Q: What surface does the binder cover on this bacterial DUF2239 domain-containing protein?

Target: MPKPDTCTAFIGERILASGAPGAVALAVKRALAQRRDDASAPAVLIFDDRSGRQIDFDLCGTDQEIVARLQPDGRQPASEQAEREREESRGEPRTPGRPRLGVVAREVTLLPRHWEWLSAQPGGASVTLRKLVEHARAQDGGRQAMREAQQAADRFMLAMLGNQPGYEDASRALYAGDGERFVMLTESWPRDLRDHVRRLAAAALQGSEVLPDLAKRLAASGGKAS

Starting binder: SSKEFLEEVIEKLKEIIEKSALKDNEKELFYQQLYVMKARLKQNPESAIKYASRYVKRMLRMIDVHPDVREELESILDELKEEYKKEKKKR

In silico complex, binder last:
Amino acid sequence: MPKPDTCTAFIGERILASGAPGAVALAVKRALAQRRDDASAPAVLIFDDRSGRQIDFDLCGTDQEIVARLQPDGRQPASEQAEREREESRGEPRTPGRPRLGVVAREVTLLPRHWEWLSAQPGGASVTLRKLVEHARAQDGGRQAMREAQQAADRFMLAMLGNQPGYEDASRALYAGDGERFVMLTESWPRDLRDHVRRLAAAALQGSEVLPDLAKRLAASGGKAS
Amino acid sequence: SSKEFLEEVIEKLKEIIEKSALKDNEKELFYQQLYVMKARLKQNPESAIKYASRYVKRMLRMIDVHPDVREELESILDELKEEYKKEKKKR
């Protein structure tokens, strides 16, 4: 499992710490040490702020060792990276005054009626096809982000809020993208958990009420943008 | 012990999820909750037993299961209830 950018630890229903994995891990280590022999103490659980997945950190060793394990993995030594960057700077210079093209030519087979339509469009087939692909990628990315937010919120809700009143209706509202209903149904939930699940769900809930209008405006202006 | 009991419960639940007709994202949701159960168990057996009971009740509501699997889940729930009583007595 890749390391999270940020995470949040909860002690029972309250936030214990939130932020970079190293800082959160140390806060969790301290909390667990303070209650080592208390069998009735509430569980301390850590969740990835993007995916809503529960995380186990390796808390063995010194604070420095824990933090070092949770730093982003850097594969290149600083001297090699610096030397490589200097070589790239001294490498082939870009031709002055000529813009860099990011396009690559590939052979594509389409039906004759597809080529006829593409060629008839303003800007021609190549420009039109690129615009259609970029639009499709953006639309697919938005739907994917929505599904990921729904799943992240669902994971967290099931883990921490599954016994709350209105849980089933809130879950249905989440998957329907019904932000007003989701907010209404979750209002009575424990504050720290409620606020966290709402943050996880934000992309899924904004998309249902704002996305159609925004998508319509973007589609109308997409022929002008570059 | 309660730890050994719950580890057996976790393996039974994992097997049920694997054989279920759930969609892949639904299976992932339930698998993730087994990690939550394990994390609770490392810290607090009573918390883990309570969570496992809620988890099994949720499976019974969300999974369209064969009657034999439903009976197995109900049996697990009864065992969890008895184990919870044992943990409360240790206080």
């Amino acid at each position: 499992m890749p390391k999270p950018d940020t995470c949040t630890a909860f002690i029972g229903e309250r936030i214990l710490a939130s932020g970079a994995p190293g800082a959160v891990a140390l806060a969790v280590k301290r909390a667990l040490a303070q209650r080592r022999d208390d069998a009735s103490a509430p569980a301390v659980l850590i969740f990835d702020d993007r995916s809503g997945r529960q995380i186990d950190f390796d808390l063995c060793g010194t604070d420095q060792e824990i933090v070092a394990r949770l730093q982003p993995d850097g594969r290149q030594p600083a001297s090699e990276q610096a030397e490589r960057e200097r070589e790239e700077s001294r490498g082939e210079p870009r031709t002055p005054g000529r813009p860099r093209l990011g396009v690559v030519a590939r052979e594509v087979t389409l039906l004759p009626r597809h080529w006829e339509w593409l060629s008839a469009q303003p800007g021609g087939a190549s420009v039109t096809l690129r615009k259609l692909v970029e639009h499709a990628r953006a639309q697919d990315g938005g739907r994917q982000a929505m599904r990921e937010a729904q799943q992240a919120a669902d994971r967290f809700m099931l883990a921490m809020l599954g016994n709350q009143p209105g849980y089933e209706d809130a879950s249905r509202a989440l998957y329907a993208g019904d932000g007003e209903r989701f907010v209404m149904l979750t209002e009575s939930w424990p504050r720290d958990l409620r606020d966290h699940v709402r943050r996880l769900a934000a992309a899924a809930l904004q998309g249902s009420e704002v996305l159609p209008d925004l998508a319509k405006r973007l589609a109308a202006s997409g022929g002008k943008a570059s | 012990s309660s730890k050994e009991f719950l580890e057996e419960v976790i393996e039974k639940l994992k097997e049920i999820i694997e054989k279920s007709a759930l969609k892949d994202n639904e299976k992932e949701l339930f698998y993730q909750q087994l990690y939550v159960m394990k994390a609770r168990l490392k810290q607090n057996p009573e918390s883990a037993i309570k969570y496992a009971s809620r988890y099994v009740k949720r499976m019974l509501r969300m999974i369209d299961v064969h009657p034999d699997v439903r009976e197995e889940l109900e049996s697990i729930l009864d065992e969890l209830k008895e184990e919870y009583k044992k943990e409360k007595k240790k206080r």

A: It covers a helical patch around the target's Arg155, Leu158 and Ala159, together with the strands and loops near Ala43, Arg53 and Asp56. The binder's second and third helices make most of the contacts. All structures and outcomes here are a model's predictions, with no laboratory measurement behind them.

Q: What does Arg58Lys do? In the binder's third helix, Arg58 rests on the target's Leu158 and Tyr167, hydrogen bonds to Tyr167 and pairs with Glu168.

A: It is predicted to be tolerated, and the starting design remains the parent. Lysine keeps the packing and salt bridge. The Tyr167 hydrogen bond goes, as does one from binder Gln43 to target Arg35, so neither seems essential here.

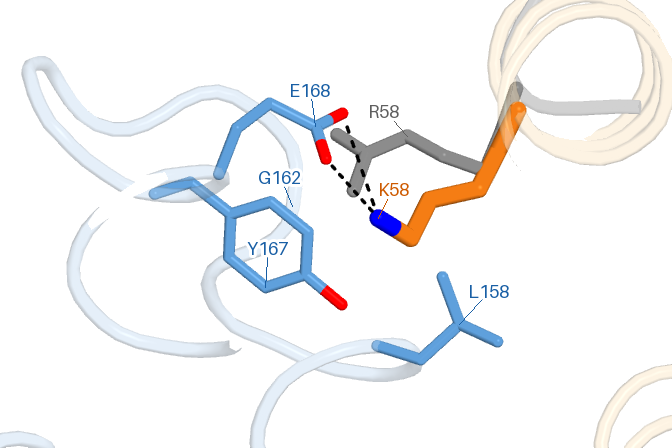
Arg58Lys beside target Leu158, Tyr167 and Glu168, with the old side chain gray, the new one orange and target residues blue. The close-ups each come from a single predicted structure, whose polar contacts are dashed; the discussion ignores those that don't recur across predictions.

Q: And Arg91Tyr? This arginine ends the binder and only grazes target Ser40.

A: Predicted binding is essentially unchanged, so the parent stays. Tyrosine finds no lasting contact, as might be expected at the interface's edge.

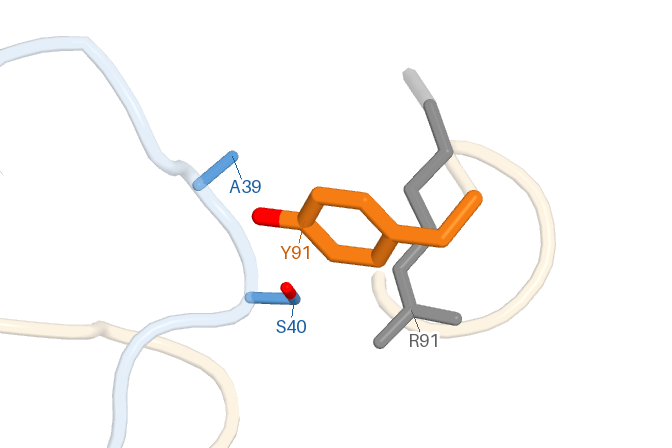
Arg91Tyr near target Ala39 and Ser40.

Q: What about Leu29Ile, Ser47Thr and Arg58Asp together? Binder Leu29, in the second helix, lies against target Asp154 and Arg155. Ser47, in the third, brushes target Ala43, and Arg58 pairs with Glu168.

A: This mutant is strongly disfavored by the calculation and is dropped. It has no reliable modelled placement on the target. Aspartate could repel Glu168, but the effects of the three edits cannot be separated.

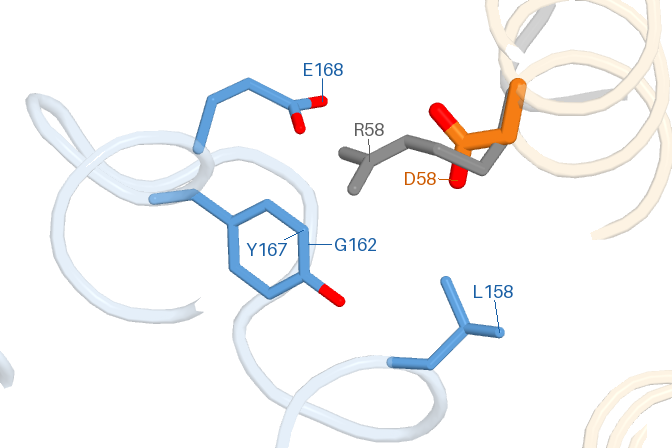
Arg58Asp, overlaid on the parent's pose, near target Leu158, Tyr167 and Glu168.

Q: How do Tyr35Thr, Gln43Ile and Arg58Val fare? In the binder's second helix, Tyr35 skims target Gln54, while Gln43 packs against target Leu32, Ala43 and Val44 and hydrogen bonds to Arg35 and the Val44 backbone. Arg58 still reaches Tyr167 and Glu168.

A: The combination is predicted to be severely damaging and is discarded. Threonine still skims Gln54. Isoleucine keeps some packing without the hydrogen bonds, and valine touches Leu158 and Gly162 without the salt bridge. Binder Val36 and Arg40 also let go of target Ala159. Losing polar anchors in separate places may explain the drop.

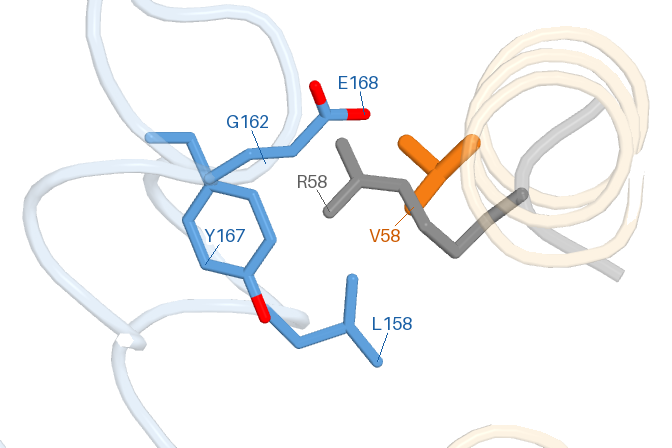
Arg58Val among target Leu158, Gly162, Tyr167 and Glu168.

Q: Suppose Arg58Lys comes with Gln32Asp and Lys42Arg? In the binder's second helix, Gln32 lies against target Arg53 and Arg155, and Lys42 pairs with target Asp56.

A: This mutant is predicted to bind more tightly and becomes the parent, with all three edits. Asp32 adds salt bridges to Arg53 and Arg155, Arg42 retains Asp56, and Lys58 touches only Leu158. An acid between arginines is a plausible source of the gain, though neither Gln32Asp nor Lys42Arg appears alone.

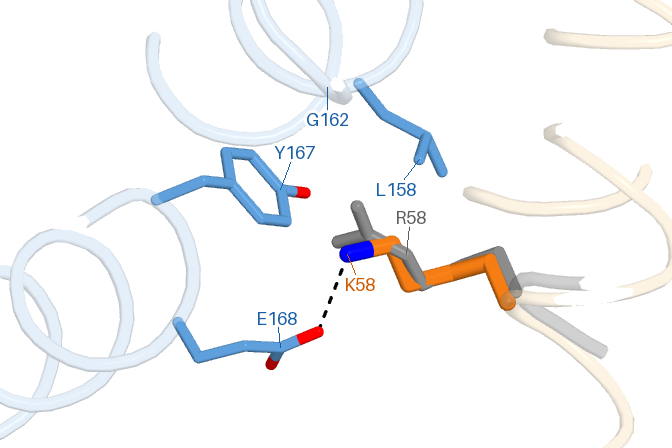
Arg58Lys with target Leu158, Gly162, Tyr167 and Glu168.

Q: What does Arg91Tyr do in this parent, where the binder's terminal arginine still brushes target Ser40?

A: It ranks about level and is not kept. The ring now rests on target Ala39, but a contact from the chain's end apparently adds little.

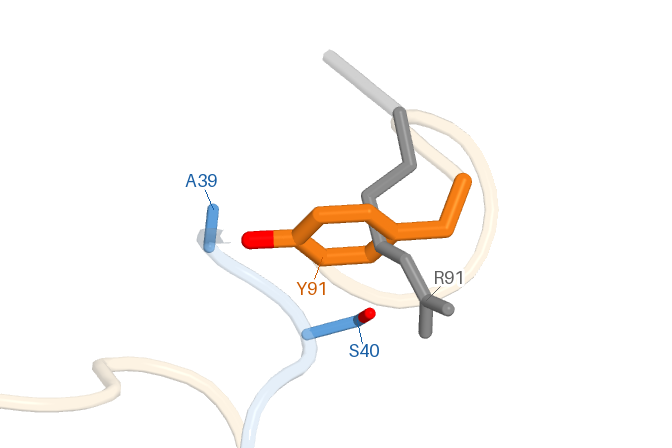
Arg91Tyr beside target Ala39 and Ser40.

Q: What happens with Val36Gln? Binder Val36, midway along the second helix, sits against target Gln54 and Ala159.

A: Predicted binding is much weaker, so valine stays. Glutamine keeps Gln54 but loses Ala159, and the binder shifts. Its Gln33, Arg40 and Gln43 lose contacts with target Arg155, Leu45 and Ala43, respectively. Binder Tyr51 and Arg54 pick up Leu158, but Arg61 approaches the like-charged target Arg172. The site probably needs a compact, nonpolar side chain.

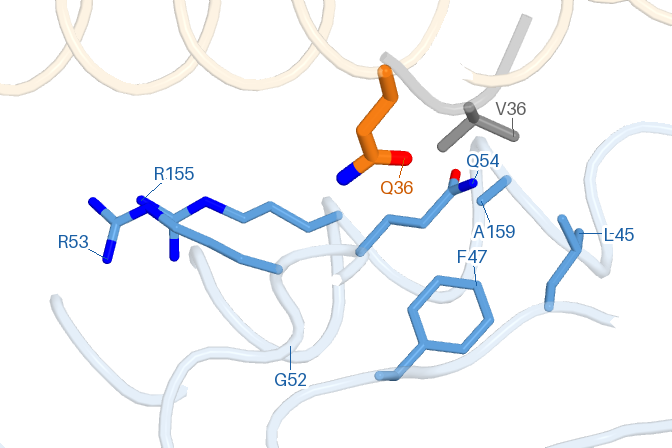
Val36Gln amid target Leu45, Gln54, Arg155 and Ala159.

Q: And Gln43Ala? This binder glutamine hydrogen bonds to target Arg35 and the Val44 backbone, and packs against Ala43 and Val44.

A: The calculation disfavors it, and glutamine stays. Alanine touches only target Ala43, and neighboring binder Asn44 loses its hydrogen bond to the target's Ala41 backbone. A methyl group has neither the reach nor the polar tip that seems to hold this region.

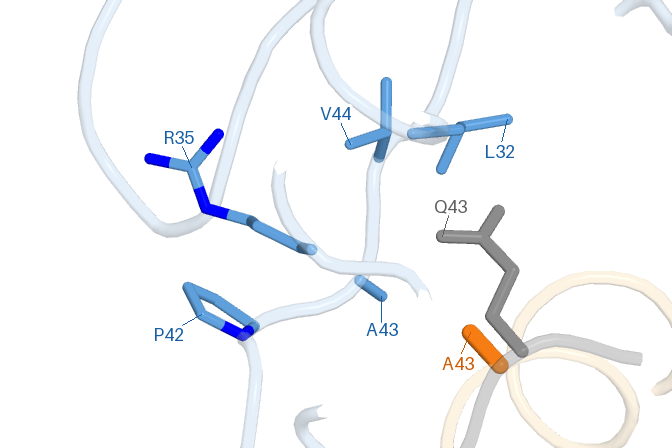
Gln43Ala near target Arg35, Ala43 and Val44.

Q: What of Glu28Asp, Gln43Asn and Arg54Glu? Binder Glu28, in the second helix, pairs with target Arg53 and Arg155. Gln43 bonds to target Arg35 and Val44, and Arg54, in the third helix, leans on Gly162 and Asn163.

A: Together they rank lower and are left behind. Asp28 preserves the salt bridges, and Glu54 retains Asn163. Asn43 touches only target Ala43, much as alanine does. That resemblance suggests the shorter amide falls short, although the other edits may contribute.

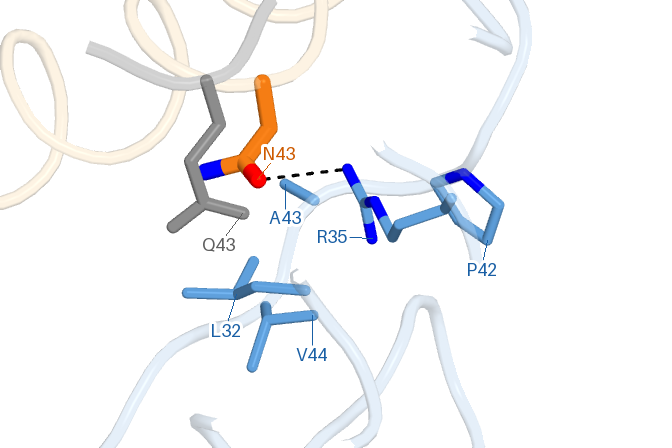
Gln43Asn near target Arg35, Ala43 and Val44.

Q: What if Glu28Asn removes the charge that pairs this binder position with target Arg53 and Arg155?

A: The edit is predicted to be tolerated, and the parent is unchanged. Asparagine makes no steady contact, so those salt bridges appear dispensable, perhaps because binder Asp32 engages the same arginines.

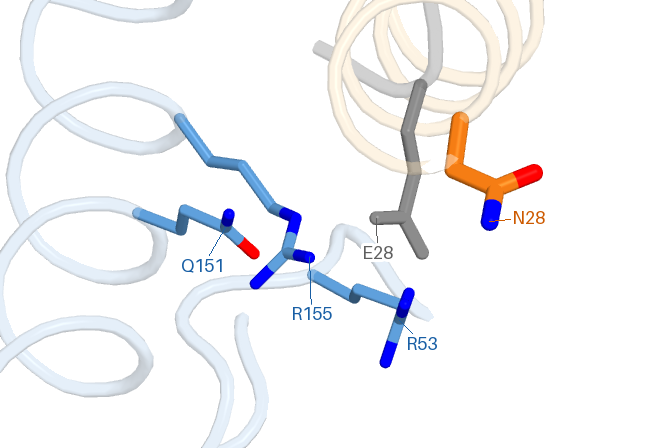
Glu28Asn near target Arg53, Gln151 and Arg155.

Q: How about Gln33Met, Val36Asn and Arg42His, all in the binder's second helix? Gln33 bonds to the target's Arg155 backbone and touches Leu158, Val36 meets Gln54 and Ala159, and Arg42 pairs with Asp56.

A: This mutant is predicted to bind far more weakly and is set aside. Methionine keeps only Leu158, asparagine only Gln54, and histidine has no stable partner. Binder Asp32 and Gln43 lose packing too. Another amide at position 36 losing Ala159 echoes Val36Gln, but the blame may be shared.

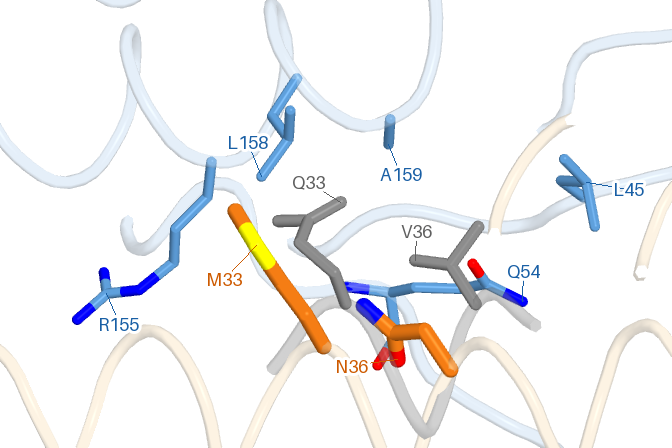
Val36Asn and Gln33Met with target Gln54, Arg155, Leu158 and Ala159.

Q: What does Ser47Glu do? This serine, early in the binder's third helix, hardly reaches target Ala43.

A: It is predicted to be advantageous, and the mutant becomes the parent. Glutamate hydrogen bonds to the backbone of target Ala43. Its extra length probably lets the carboxylate reach a backbone NH that serine cannot.

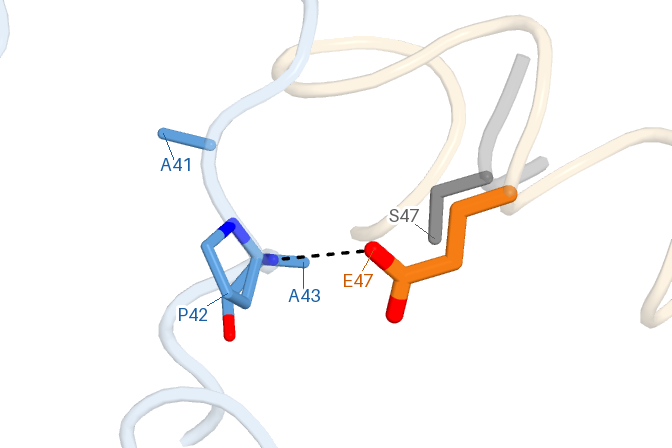
Ser47Glu beside target Ala41, Pro42 and Ala43.

Q: And Arg54Val, where the binder's arginine now leans on target Asn163?

A: The ranking hardly moves, and arginine stays. Valine touches Gly162 and Asn163. Elsewhere, binder Arg61 gains packing on target Glu168 while Tyr51 loses Ala159. Position 54 does not seem to need a positive charge.

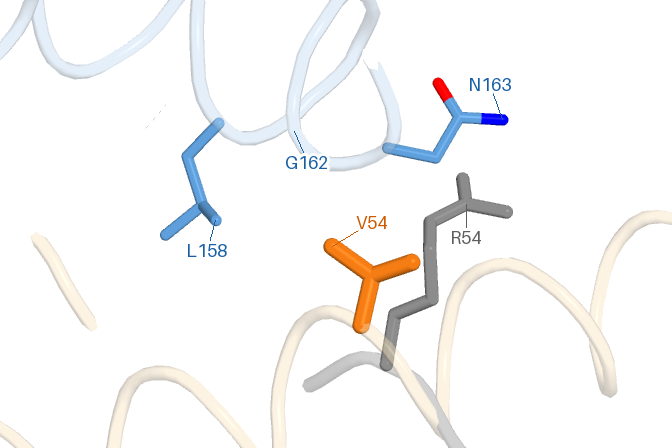
Arg54Val near target Leu158, Gly162 and Asn163.

Q: What about Tyr35Gln? The binder's ring makes only glancing contact with target Gln54.

A: Predicted binding stays about the same, so the edit is not adopted. Glutamine hydrogen bonds to both the side chain and backbone of Gln54. These bonds may simply replace ones to water, leaving little net gain.

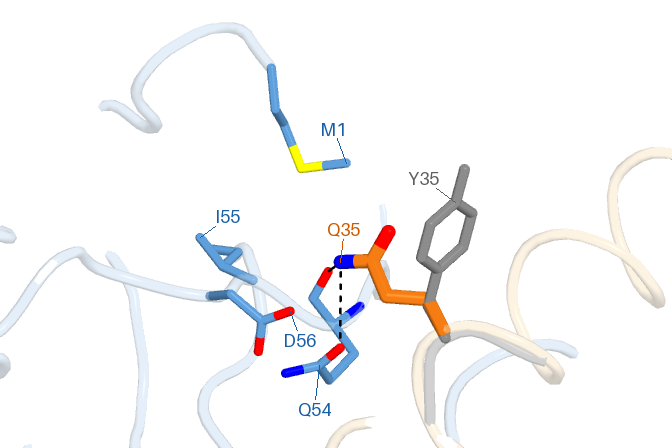
Tyr35Gln near target Gln54, Ile55 and Asp56.

Q: How does Glu47Arg compare, given the binder glutamate's hydrogen bond to the target's Ala43 backbone?

A: It is predicted to be damaging, and glutamate remains. Arginine instead bonds to the target's Ser40 backbone and rests on Pro42. Binder Lys58 gains a salt bridge to Asp154, but Gln33 loses packing on Ala159 and Asn44 its bond to Ala41. This loop seems better served by a hydrogen bond acceptor than by a bulky donor.

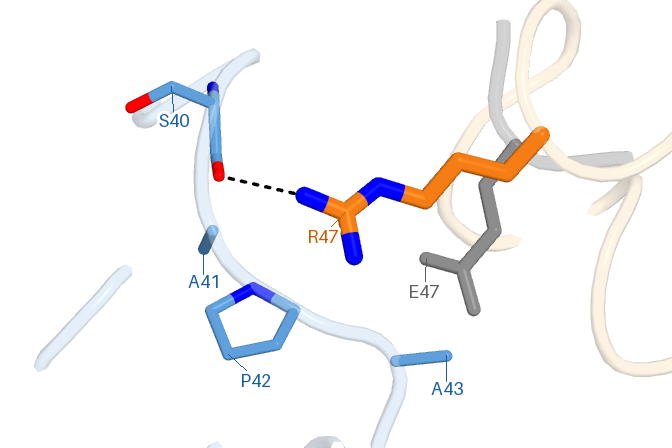
Glu47Arg along target Ser40, Ala41, Pro42 and Ala43.

Q: What happens with Leu29Phe? The binder's leucine now lies on target Asp154, Arg155 and Leu158.

A: The calculation favors it, making this mutant the parent. Phenylalanine has the same partners, and its broader face may cover them better. Binder Gln33 trades its Ala159 contacts for packing on Arg155, Tyr51 reaches Leu158, and Arg54 bonds to the Ala159 backbone, so neighboring adjustments may also help.

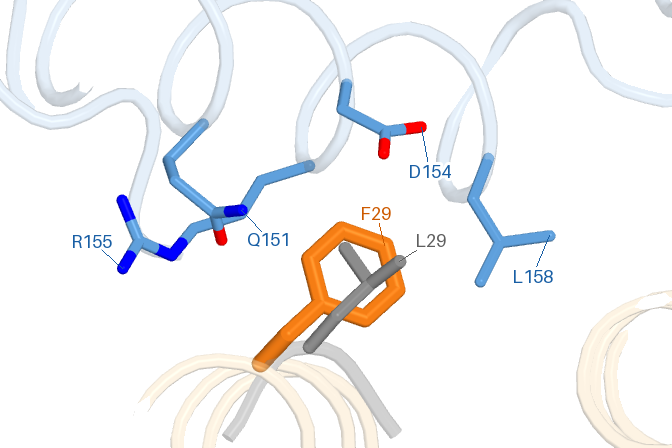
Leu29Phe against target Asp154, Arg155 and Leu158.

Q: And Arg54Ala? This binder arginine now bonds to the target's Ala159 backbone and touches Gly162 and Asn163.

A: It is predicted to be tolerated, with no change of parent. Alanine keeps only Gly162. Binder Glu47 gains packing on target Ala43, while Lys50 and Lys58 gain hydrogen bonds with Asn163 and Tyr167, respectively, which may compensate. As with valine, the long side chain appears optional.

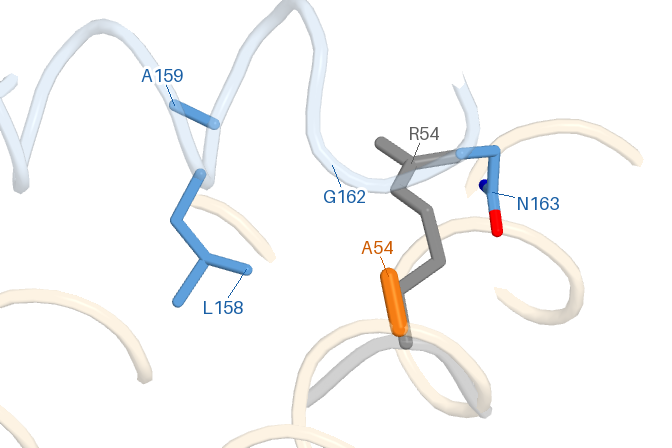
Arg54Ala near target Ala159, Gly162 and Asn163.

Q: What does Gln33Ala do? Binder Gln33 bonds to the target's Arg155 backbone and packs against Arg155 and Leu158.

A: It ranks about equally, and the parent stays. Alanine merely brushes Leu158. The contacts do not explain why losing so much costs so little.

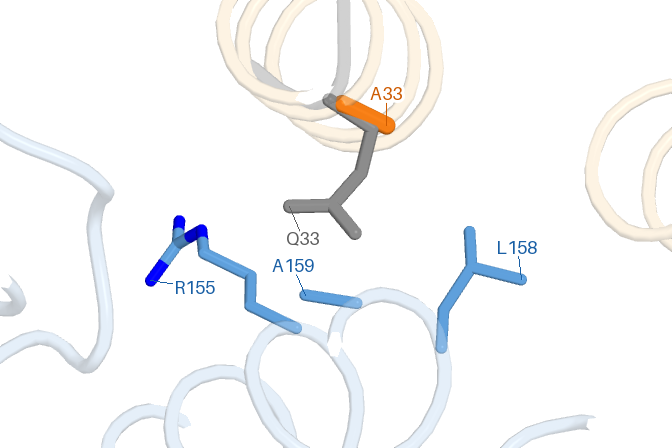
Gln33Ala near target Arg155, Leu158 and Ala159.

Q: Which design is best overall?

A: The one carrying Leu29Phe, Gln32Asp, Lys42Arg, Ser47Glu and Arg58Lys. It ranks far higher than the start, with a confidently predicted interface.

Its sequence: SSKEFLEEVIEKLKEIIEKSALKDNEKEFFYDQLYVMKARLRQNPEEAIKYASRYVKKMLRMIDVHPDVREELESILDELKEEYKKEKKKR

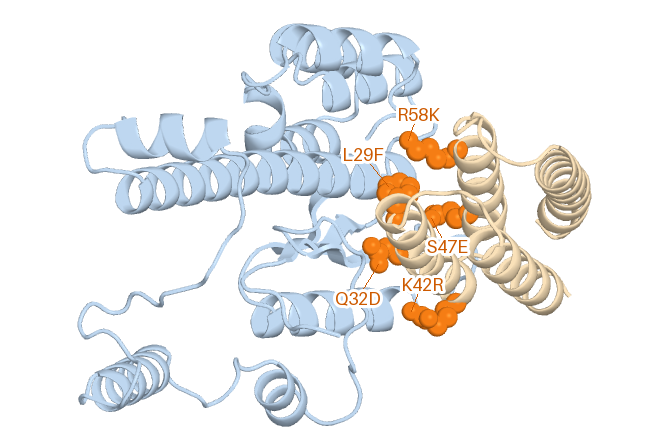
The whole final complex, with the target pale blue, the binder pale orange and side chains that differ from the start as orange spheres.

Q: What does this target want from a binder?

A: The predictions favor compact, nonpolar Val36 against target Ala159 and aromatic Phe29 over Asp154, Arg155 and Leu158. They also favor binder Gln43, long enough to bond to target Arg35 and the Val44 backbone, and Glu47 at the target's Ala43 backbone.

Binder Asp32 facing Arg53 and Arg155, and Arg42 facing Asp56, match the target's charges, though their support comes from a combined mutant. Either lysine or arginine serves at binder position 58. Binder Arg40, Asn44, Tyr51 and Arg61 also line the interface but are never varied, while positions 28, 33, 35, 54 and 91 each accept a single edit with little effect.

The calculations argue against a polar amide at binder position 36, shortening Gln43, and arginine at 47. More tentatively, since the evidence comes from combinations, they argue against giving up the positive charge at 42 or 58.